A minibinder against Alkalibacillus dephospho-CoA kinase

A binder at this site on Alkalibacillus dephospho-CoA kinase faced a problem of mixed chemistry. Nonpolar target residues such as Phe75, Leu84 and Ile88 lay among charged ones such as Asp33, Arg67 and Arg93, so covering the former risked stripping water from the latter. Nothing was measured in the laboratory: the structures were computed, and each effect was judged by a predicted score for the interface.

Target sequence: MSIVVGLTGSIATGKSTISNMFKDWHIPVIDADLISRQVVEIGQPAYQQIVETFGEAILYDDRTLNRQALGAIVFKDEAERKRLNQIIHPQIRKSMIEQRDQLKKSGYKLIVMDIPLLFESELFDYVDKVLVVYVDPEIQLNRLTERDQISAEQALEKINAQIPITEKRKRADAIINNGGNVEESKQQLINVLDQWGVSIH

Starting binder: SEEELARRFVEVAQSLLDDIMENGNSADAFLLKFLLNLFIPVFVPYMDDEEVDQMEDILDALDFDNDDLYRAIRRRRRR

The 79-residue binder met the target with three helices. Each variant was made from the incumbent, the best design up to that point, and compared with it. Substitutions always refer to the binder, and the residues they touched belong to the target.

1. Phe9→Ile and Ile20→Tyr altered the first helix, where Phe9 rested against the target's Phe75 and Ile20 grazed Glu120 and Ser121. The variant was inferior by the score and was discarded. Ile9 still met Phe75, and Tyr20 reached Leu117 and Glu120, but the binder's Met21 lost those same two partners. The tyrosine may have displaced its neighbour, though neither substitution was tested alone.

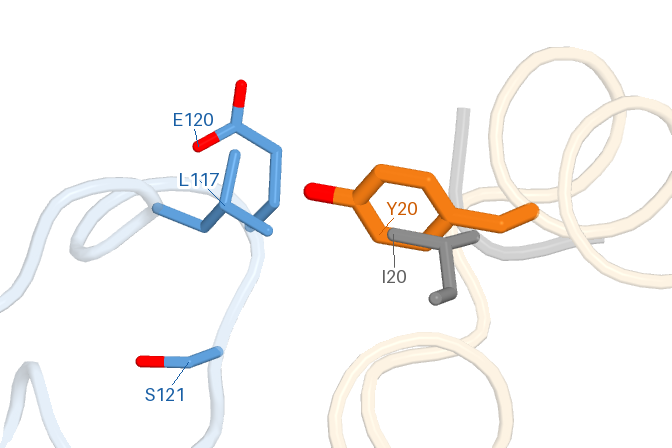
Ile20→Tyr near Leu117, Glu120 and Ser121, with the old side chain gray, the new one orange and the target's residues blue. The close-ups each come from a single predicted structure, whose polar contacts are dashed; the discussion ignores those that don't recur across predictions.

2. Ala27→Ser, in the second helix, replaced a contact with His89, while Asp63→Gly removed a loop side chain that only brushed Ser10, Lys15 and nearby residues. Predicted affinity was essentially unchanged, and the incumbent stayed. Ser27 hydrogen-bonded to Asn85, and Gly63 had no lasting partner. The aspartate had probably contributed little.

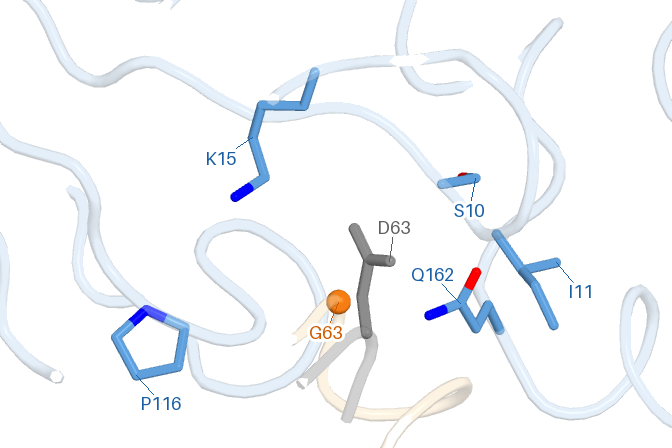
Asp63→Gly beside the target's Ser10, Ile11, Lys15, Pro116 and Gln162.

3. Val12→Thr, Leu38→Pro and Ala61→Gln changed one residue in each helix. Val12 had touched Phe75 and Arg81, Leu38 lay against Arg67, and the backbone of Ala61 hydrogen-bonded to Gln162. Predicted affinity was far lower, and the variant was dropped. The old contacts survived, and Gln61 even added hydrogen bonds to Gln162 and the Lys158 backbone, so contacts did not explain the loss. Proline, which lacks an amide hydrogen and strains helices, was the likeliest cause, although it was not isolated.

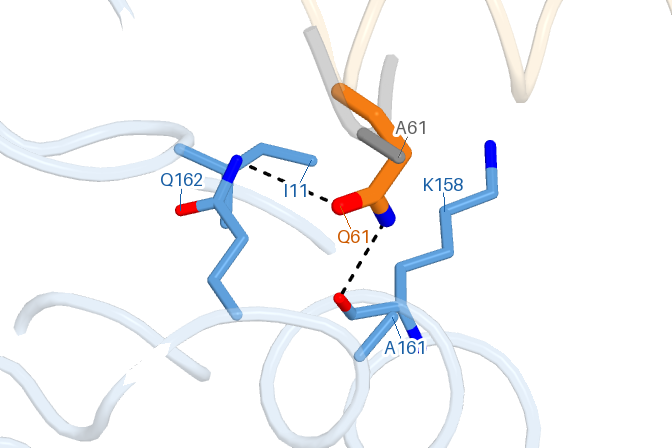
Ala61→Gln with the target's Ile11, Lys158, Ala161 and Gln162.

4. Ser26→Glu and Leu38→Phe enlarged two residues of the second helix. Ser26 had scarcely reached Ser121, and Leu38 touched only Arg67. This variant was superior by the score and became the incumbent. Glu26 formed a salt bridge with Arg93, hydrogen-bonded to His89 and Tyr126, and lay against Leu123. Phe38 kept the backbone hydrogen bond to Arg67 and extended to Val40, Leu65 and Leu70. Broader coverage plausibly helped, but the credit could not be divided.

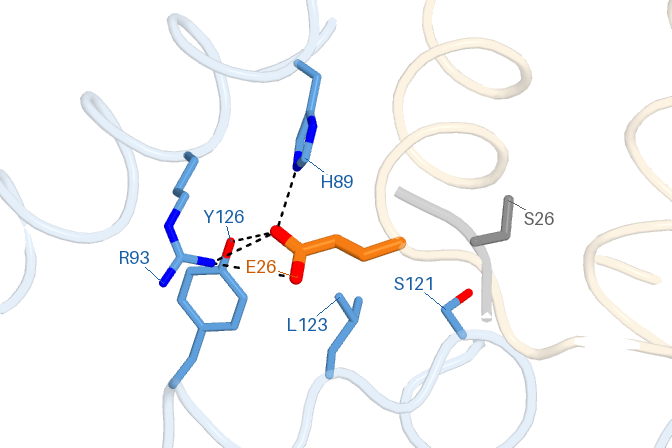
Ser26→Glu among the target's His89, Arg93, Ser121, Leu123 and Tyr126.

5. Ala27→Glu, Leu31→Phe and Lys33→Leu fell in the same helix. Ala27 had contacted His89 and, through its backbone, Asn85; Leu31 also touched Asn85; and Lys33 formed a salt bridge with the target's Asp33. Predicted affinity was higher, and all three were carried into a new incumbent. Glu27 took over the hydrogen bond to His89 from the binder's Glu26. Phe31 spread across Arg81, Leu84, Asn85 and Ile88, while Leu33 settled against Ala32 and Pro116. Added nonpolar burial may have outweighed the lost ion pair, since exposed salt bridges often gain little over solvation by water.

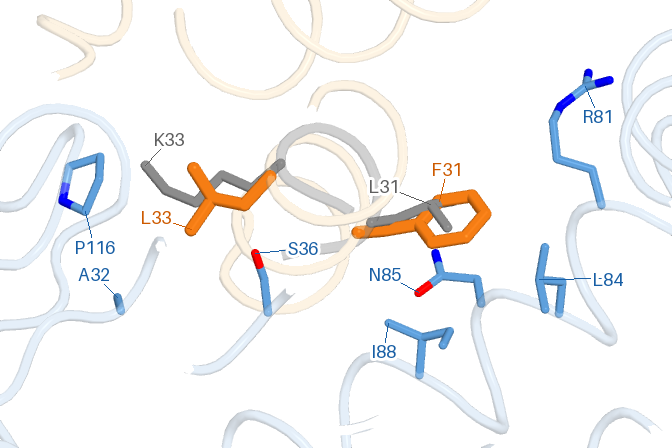
Leu31→Phe and Lys33→Leu with the target's Ala32, Arg81, Leu84, Asn85, Ile88 and Pro116.

6. Leu5→Thr and Arg8→Gly trimmed the start of the first helix, where Leu5 met Ala72 and Lys76, and Arg8 met Phe75 and Lys76. The score was about level, so neither was kept. Thr5 touched Gly71 and Phe75 instead, and Gly8 made almost no contact. This end of the helix apparently bore little of the load.

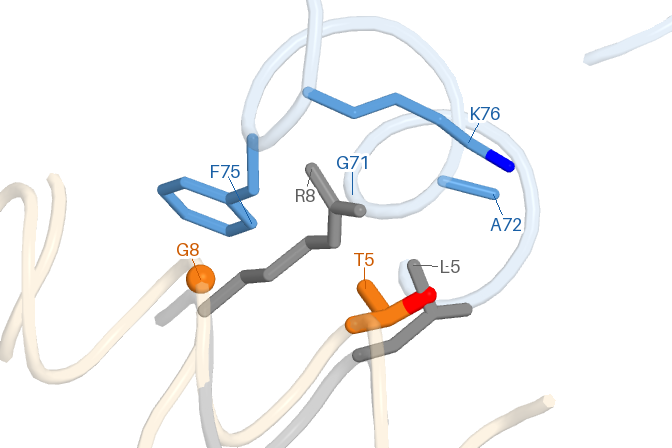
Leu5→Thr and Arg8→Gly opposite the target's Gly71, Ala72, Phe75 and Lys76.

7. Val12→Thr was paired with Asp63→Gly, changing the contact with Phe75 and Arg81 and the loose approach to Lys15 and its neighbours. Predicted affinity held steady, as did the incumbent. Threonine, similar in shape to valine, kept both partners, and Gly63 stayed marginal. This made Thr12 an unlikely cause of the large loss in variant 3.

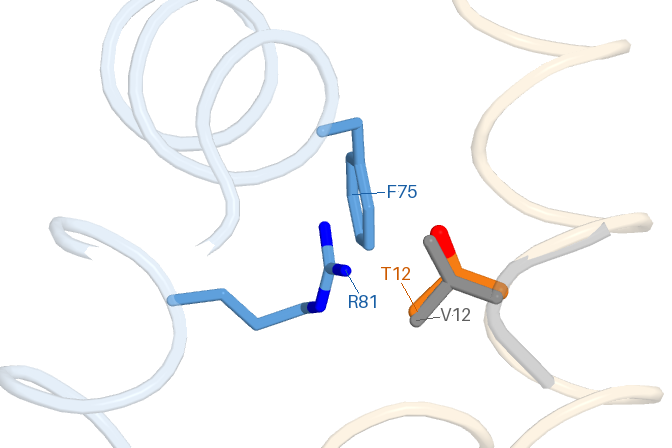
Val12→Thr against the target's Phe75 and Arg81.

8. Glu26→Phe and Leu35→Phe put rings in place of a glutamate engaged with Arg93, Leu123 and Tyr126 and a leucine touching Phe75. The variant was comparable by the score and was not adopted. Phe26 retained only Leu123, and Phe35 found no partner beyond Phe75. The salt bridge therefore seemed dispensable, unless new nonpolar contact had offset its loss.

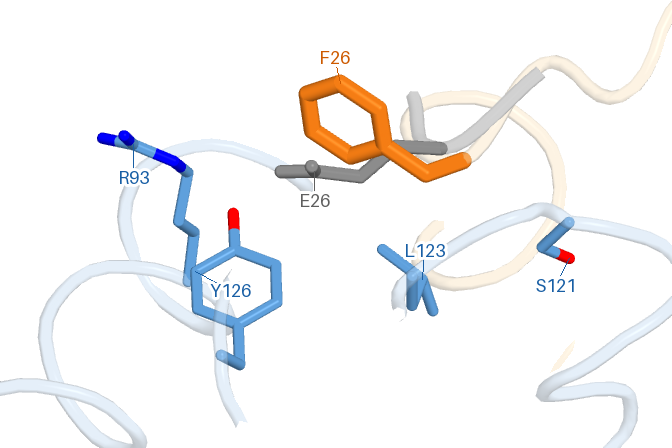
Glu26→Phe near the target's Arg93, Ser121, Leu123 and Tyr126.

9. Leu5→Thr, Val12→Thr and Ile20→Val were spread along the first helix, whose old residues touched Ala72 and Lys76, Phe75 and Arg81, and Leu117, respectively. No clear difference in predicted affinity emerged, and the incumbent remained. Thr5 again moved to Gly71 and Phe75, Thr12 preserved its contacts, and Val20 shifted to Ser121. The helix seemed to tolerate smaller or more polar residues here.

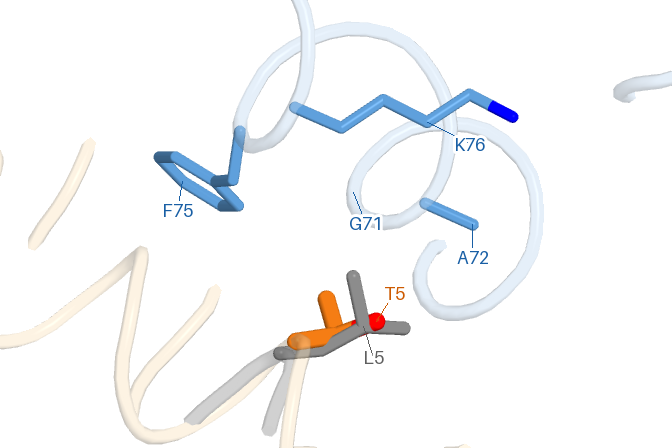
Leu5→Thr beside the target's Gly71, Ala72, Phe75 and Lys76.

10. Arg8→Tyr and Glu26→Leu removed two charges, one lying against Phe75 and Lys76, the other paired with Arg93. By the score, the variant matched the incumbent without replacing it. Tyr8 kept the arginine's partners, and Leu26 covered Leu123 and Tyr126 with no polar bonds. Glutamate, phenylalanine and leucine all reached Leu123, suggesting that reach mattered more than charge at position 26.

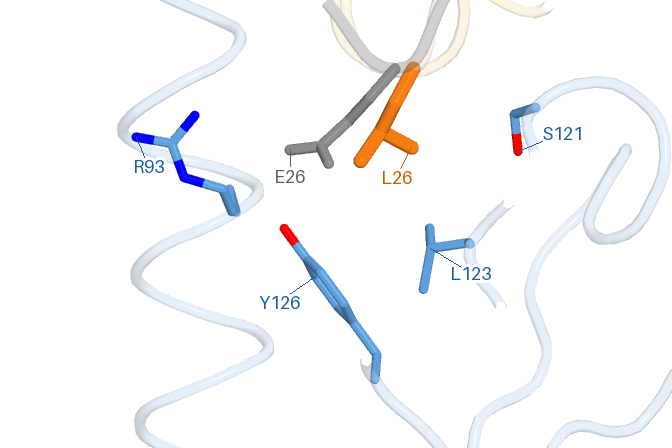
Glu26→Leu with the target's Arg93, Ser121, Leu123 and Tyr126.

11. Leu33→Lys, Phe39→Ile and Phe64→Tyr came together. Leu33 had touched Ala32 and Pro116; Phe39 spanned Arg67, Leu70, Gly71 and Phe75; and the loop residue Phe64 rested on the target's Asp33. The result was inferior by the score and was set aside. Lys33 regained its salt bridge but lost Pro116, Ile39 no longer reached Gly71 or Phe75, and Tyr64 had no steady partner. Any of these could have mattered; a branched isoleucine, for instance, may fit poorly where a flat ring lay over a glycine.

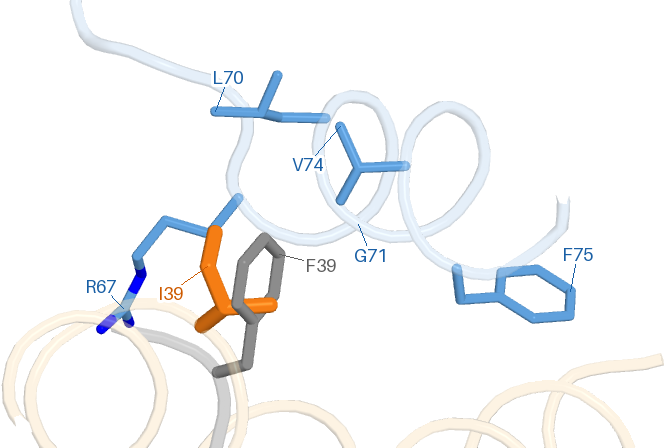
Phe39→Ile facing the target's Arg67, Leu70, Gly71, Val74 and Phe75.

12. Leu5→Gln, Glu27→Asp and Phe38→Leu affected contacts with Ala72 and Lys76, with His89, and with the patch of Val40, Leu65, Arg67 and Leu70, respectively. Predicted affinity scarcely moved, and the incumbent stood. Gln5 kept only Ala72, Asp27 held His89 and added a salt bridge to Arg93, and Leu38 touched Arg67 alone. Either the larger ring at position 38 was unnecessary in this background or the new salt bridge compensated.

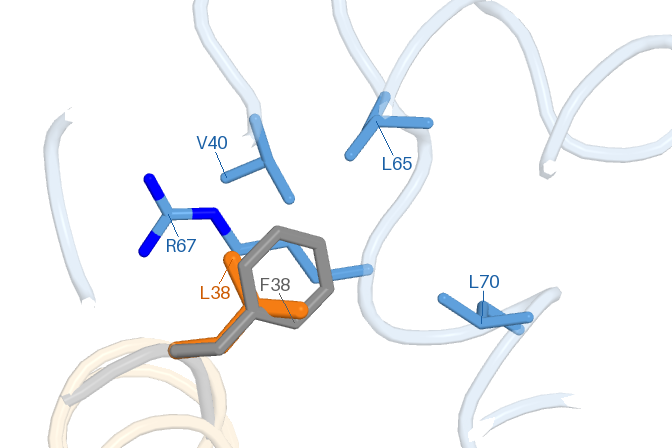
Phe38→Leu beside the target's Val40, Leu65, Arg67 and Leu70.

13. Phe9→Leu, Asn37→Val and Glu56→Gln spanned all three helices. Phe9 touched Phe75, Asn37 hydrogen-bonded to Asp33, Ser36 and Arg37, and Glu56 sat near the like-charged Asp148. The score did not separate the variant from the incumbent, which was retained. Leu9 kept Phe75, Val37 lay against Arg37 without hydrogen bonds, and Gln56 only skimmed the target. The lost bonds and the relieved repulsion were perhaps both minor, or they cancelled.

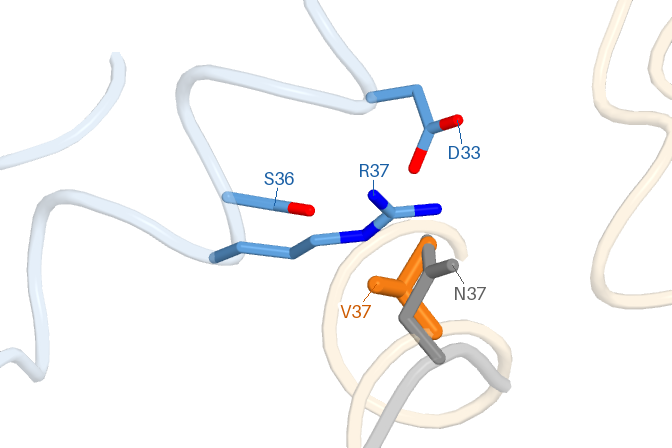
Asn37→Val next to the target's Asp33, Ser36 and Arg37.

14. Met21→Phe changed a residue touching Glu120, and Phe39→His changed the ring lying across Arg67, Leu70, Gly71 and Phe75. Predicted affinity was similar, and neither was carried forward. Phe21 added Leu117, Ala161 and Gln162 without evident benefit. His39 lost Leu70 but kept Gly71 and Phe75 and hydrogen-bonded to the Arg67 backbone. Set beside the isoleucine of variant 11, this suggested that a flat ring suited the position, even a polar one.

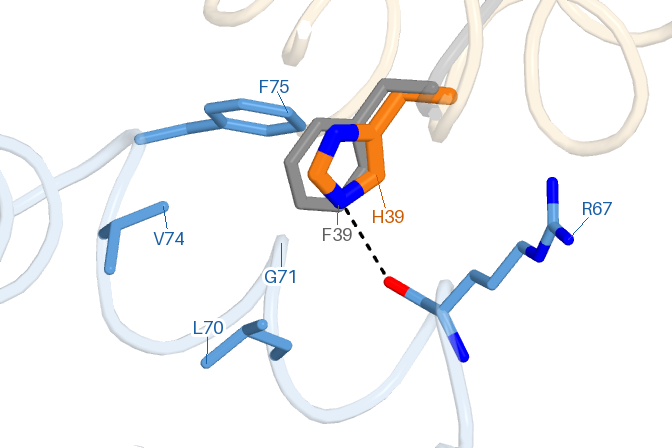
Phe39→His facing the target's Arg67, Leu70, Gly71, Val74 and Phe75.

15. Met21→Phe was combined with Ala61→Arg, at the contact with Glu120 and the backbone hydrogen bond to Gln162. The variant was on a par by the score and left the incumbent in place. Here Phe21 touched only Glu120, so its wider reach was not consistent. Arg61 lay against Ala161 and hydrogen-bonded to its backbone. That a long side chain was tolerated at position 61 pointed further toward proline as the problem in variant 3.

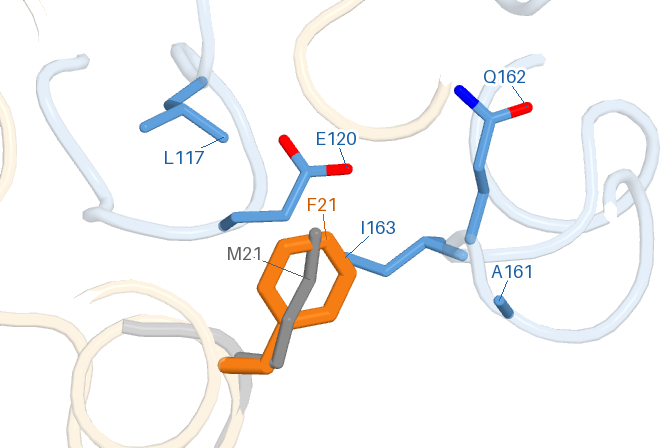
Met21→Phe near the target's Leu117, Glu120, Ala161, Gln162 and Ile163.

The best design was variant 5, carrying Ser26→Glu, Ala27→Glu, Leu31→Phe, Lys33→Leu and Leu38→Phe, all in the second helix. It was far superior to the starting binder by the score, and its interface was predicted with confidence.

Final binder: SEEELARRFVEVAQSLLDDIMENGNEEDAFFLLFLLNFFIPVFVPYMDDEEVDQMEDILDALDFDNDDLYRAIRRRRRR

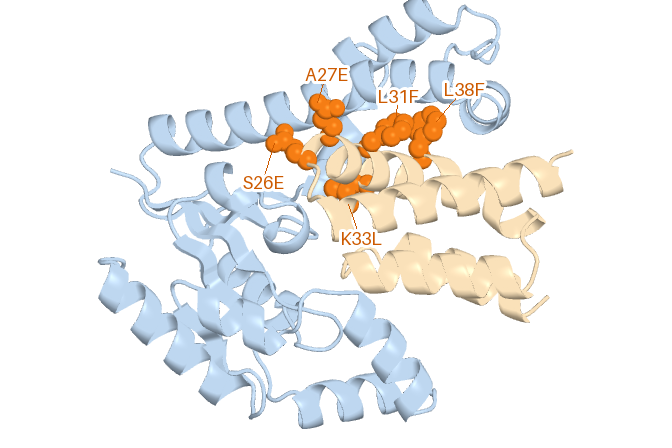
The final complex, with the target pale blue, the binder pale orange and the side chains that differ from the start as orange spheres.

The predictions favored an interface carried by nonpolar side chains on the binder's second helix. Phe30 lay against the target's Ile92 and Met96, and Phe34 against Val40, Leu84 and Ile88, though neither was varied. Phenylalanine at 31, leucine at 33 and an acid at 27 near the target's His89 were favored as a group. Position 39 appeared to suit a flat ring over the target's Gly71 and Phe75, position 38 took leucine or phenylalanine, and position 26 accepted charged or nonpolar side chains long enough to reach the target's Leu123. Binder positions 5, 8, 12 and 63 were permissive, and extra hydrogen bonds did not reliably raise predicted affinity. The chief thing to avoid was proline within the second helix, followed by isoleucine at 39, a return to lysine at 33, tyrosine at 64, and tyrosine at 20 with isoleucine at 9, although each appeared only alongside other substitutions.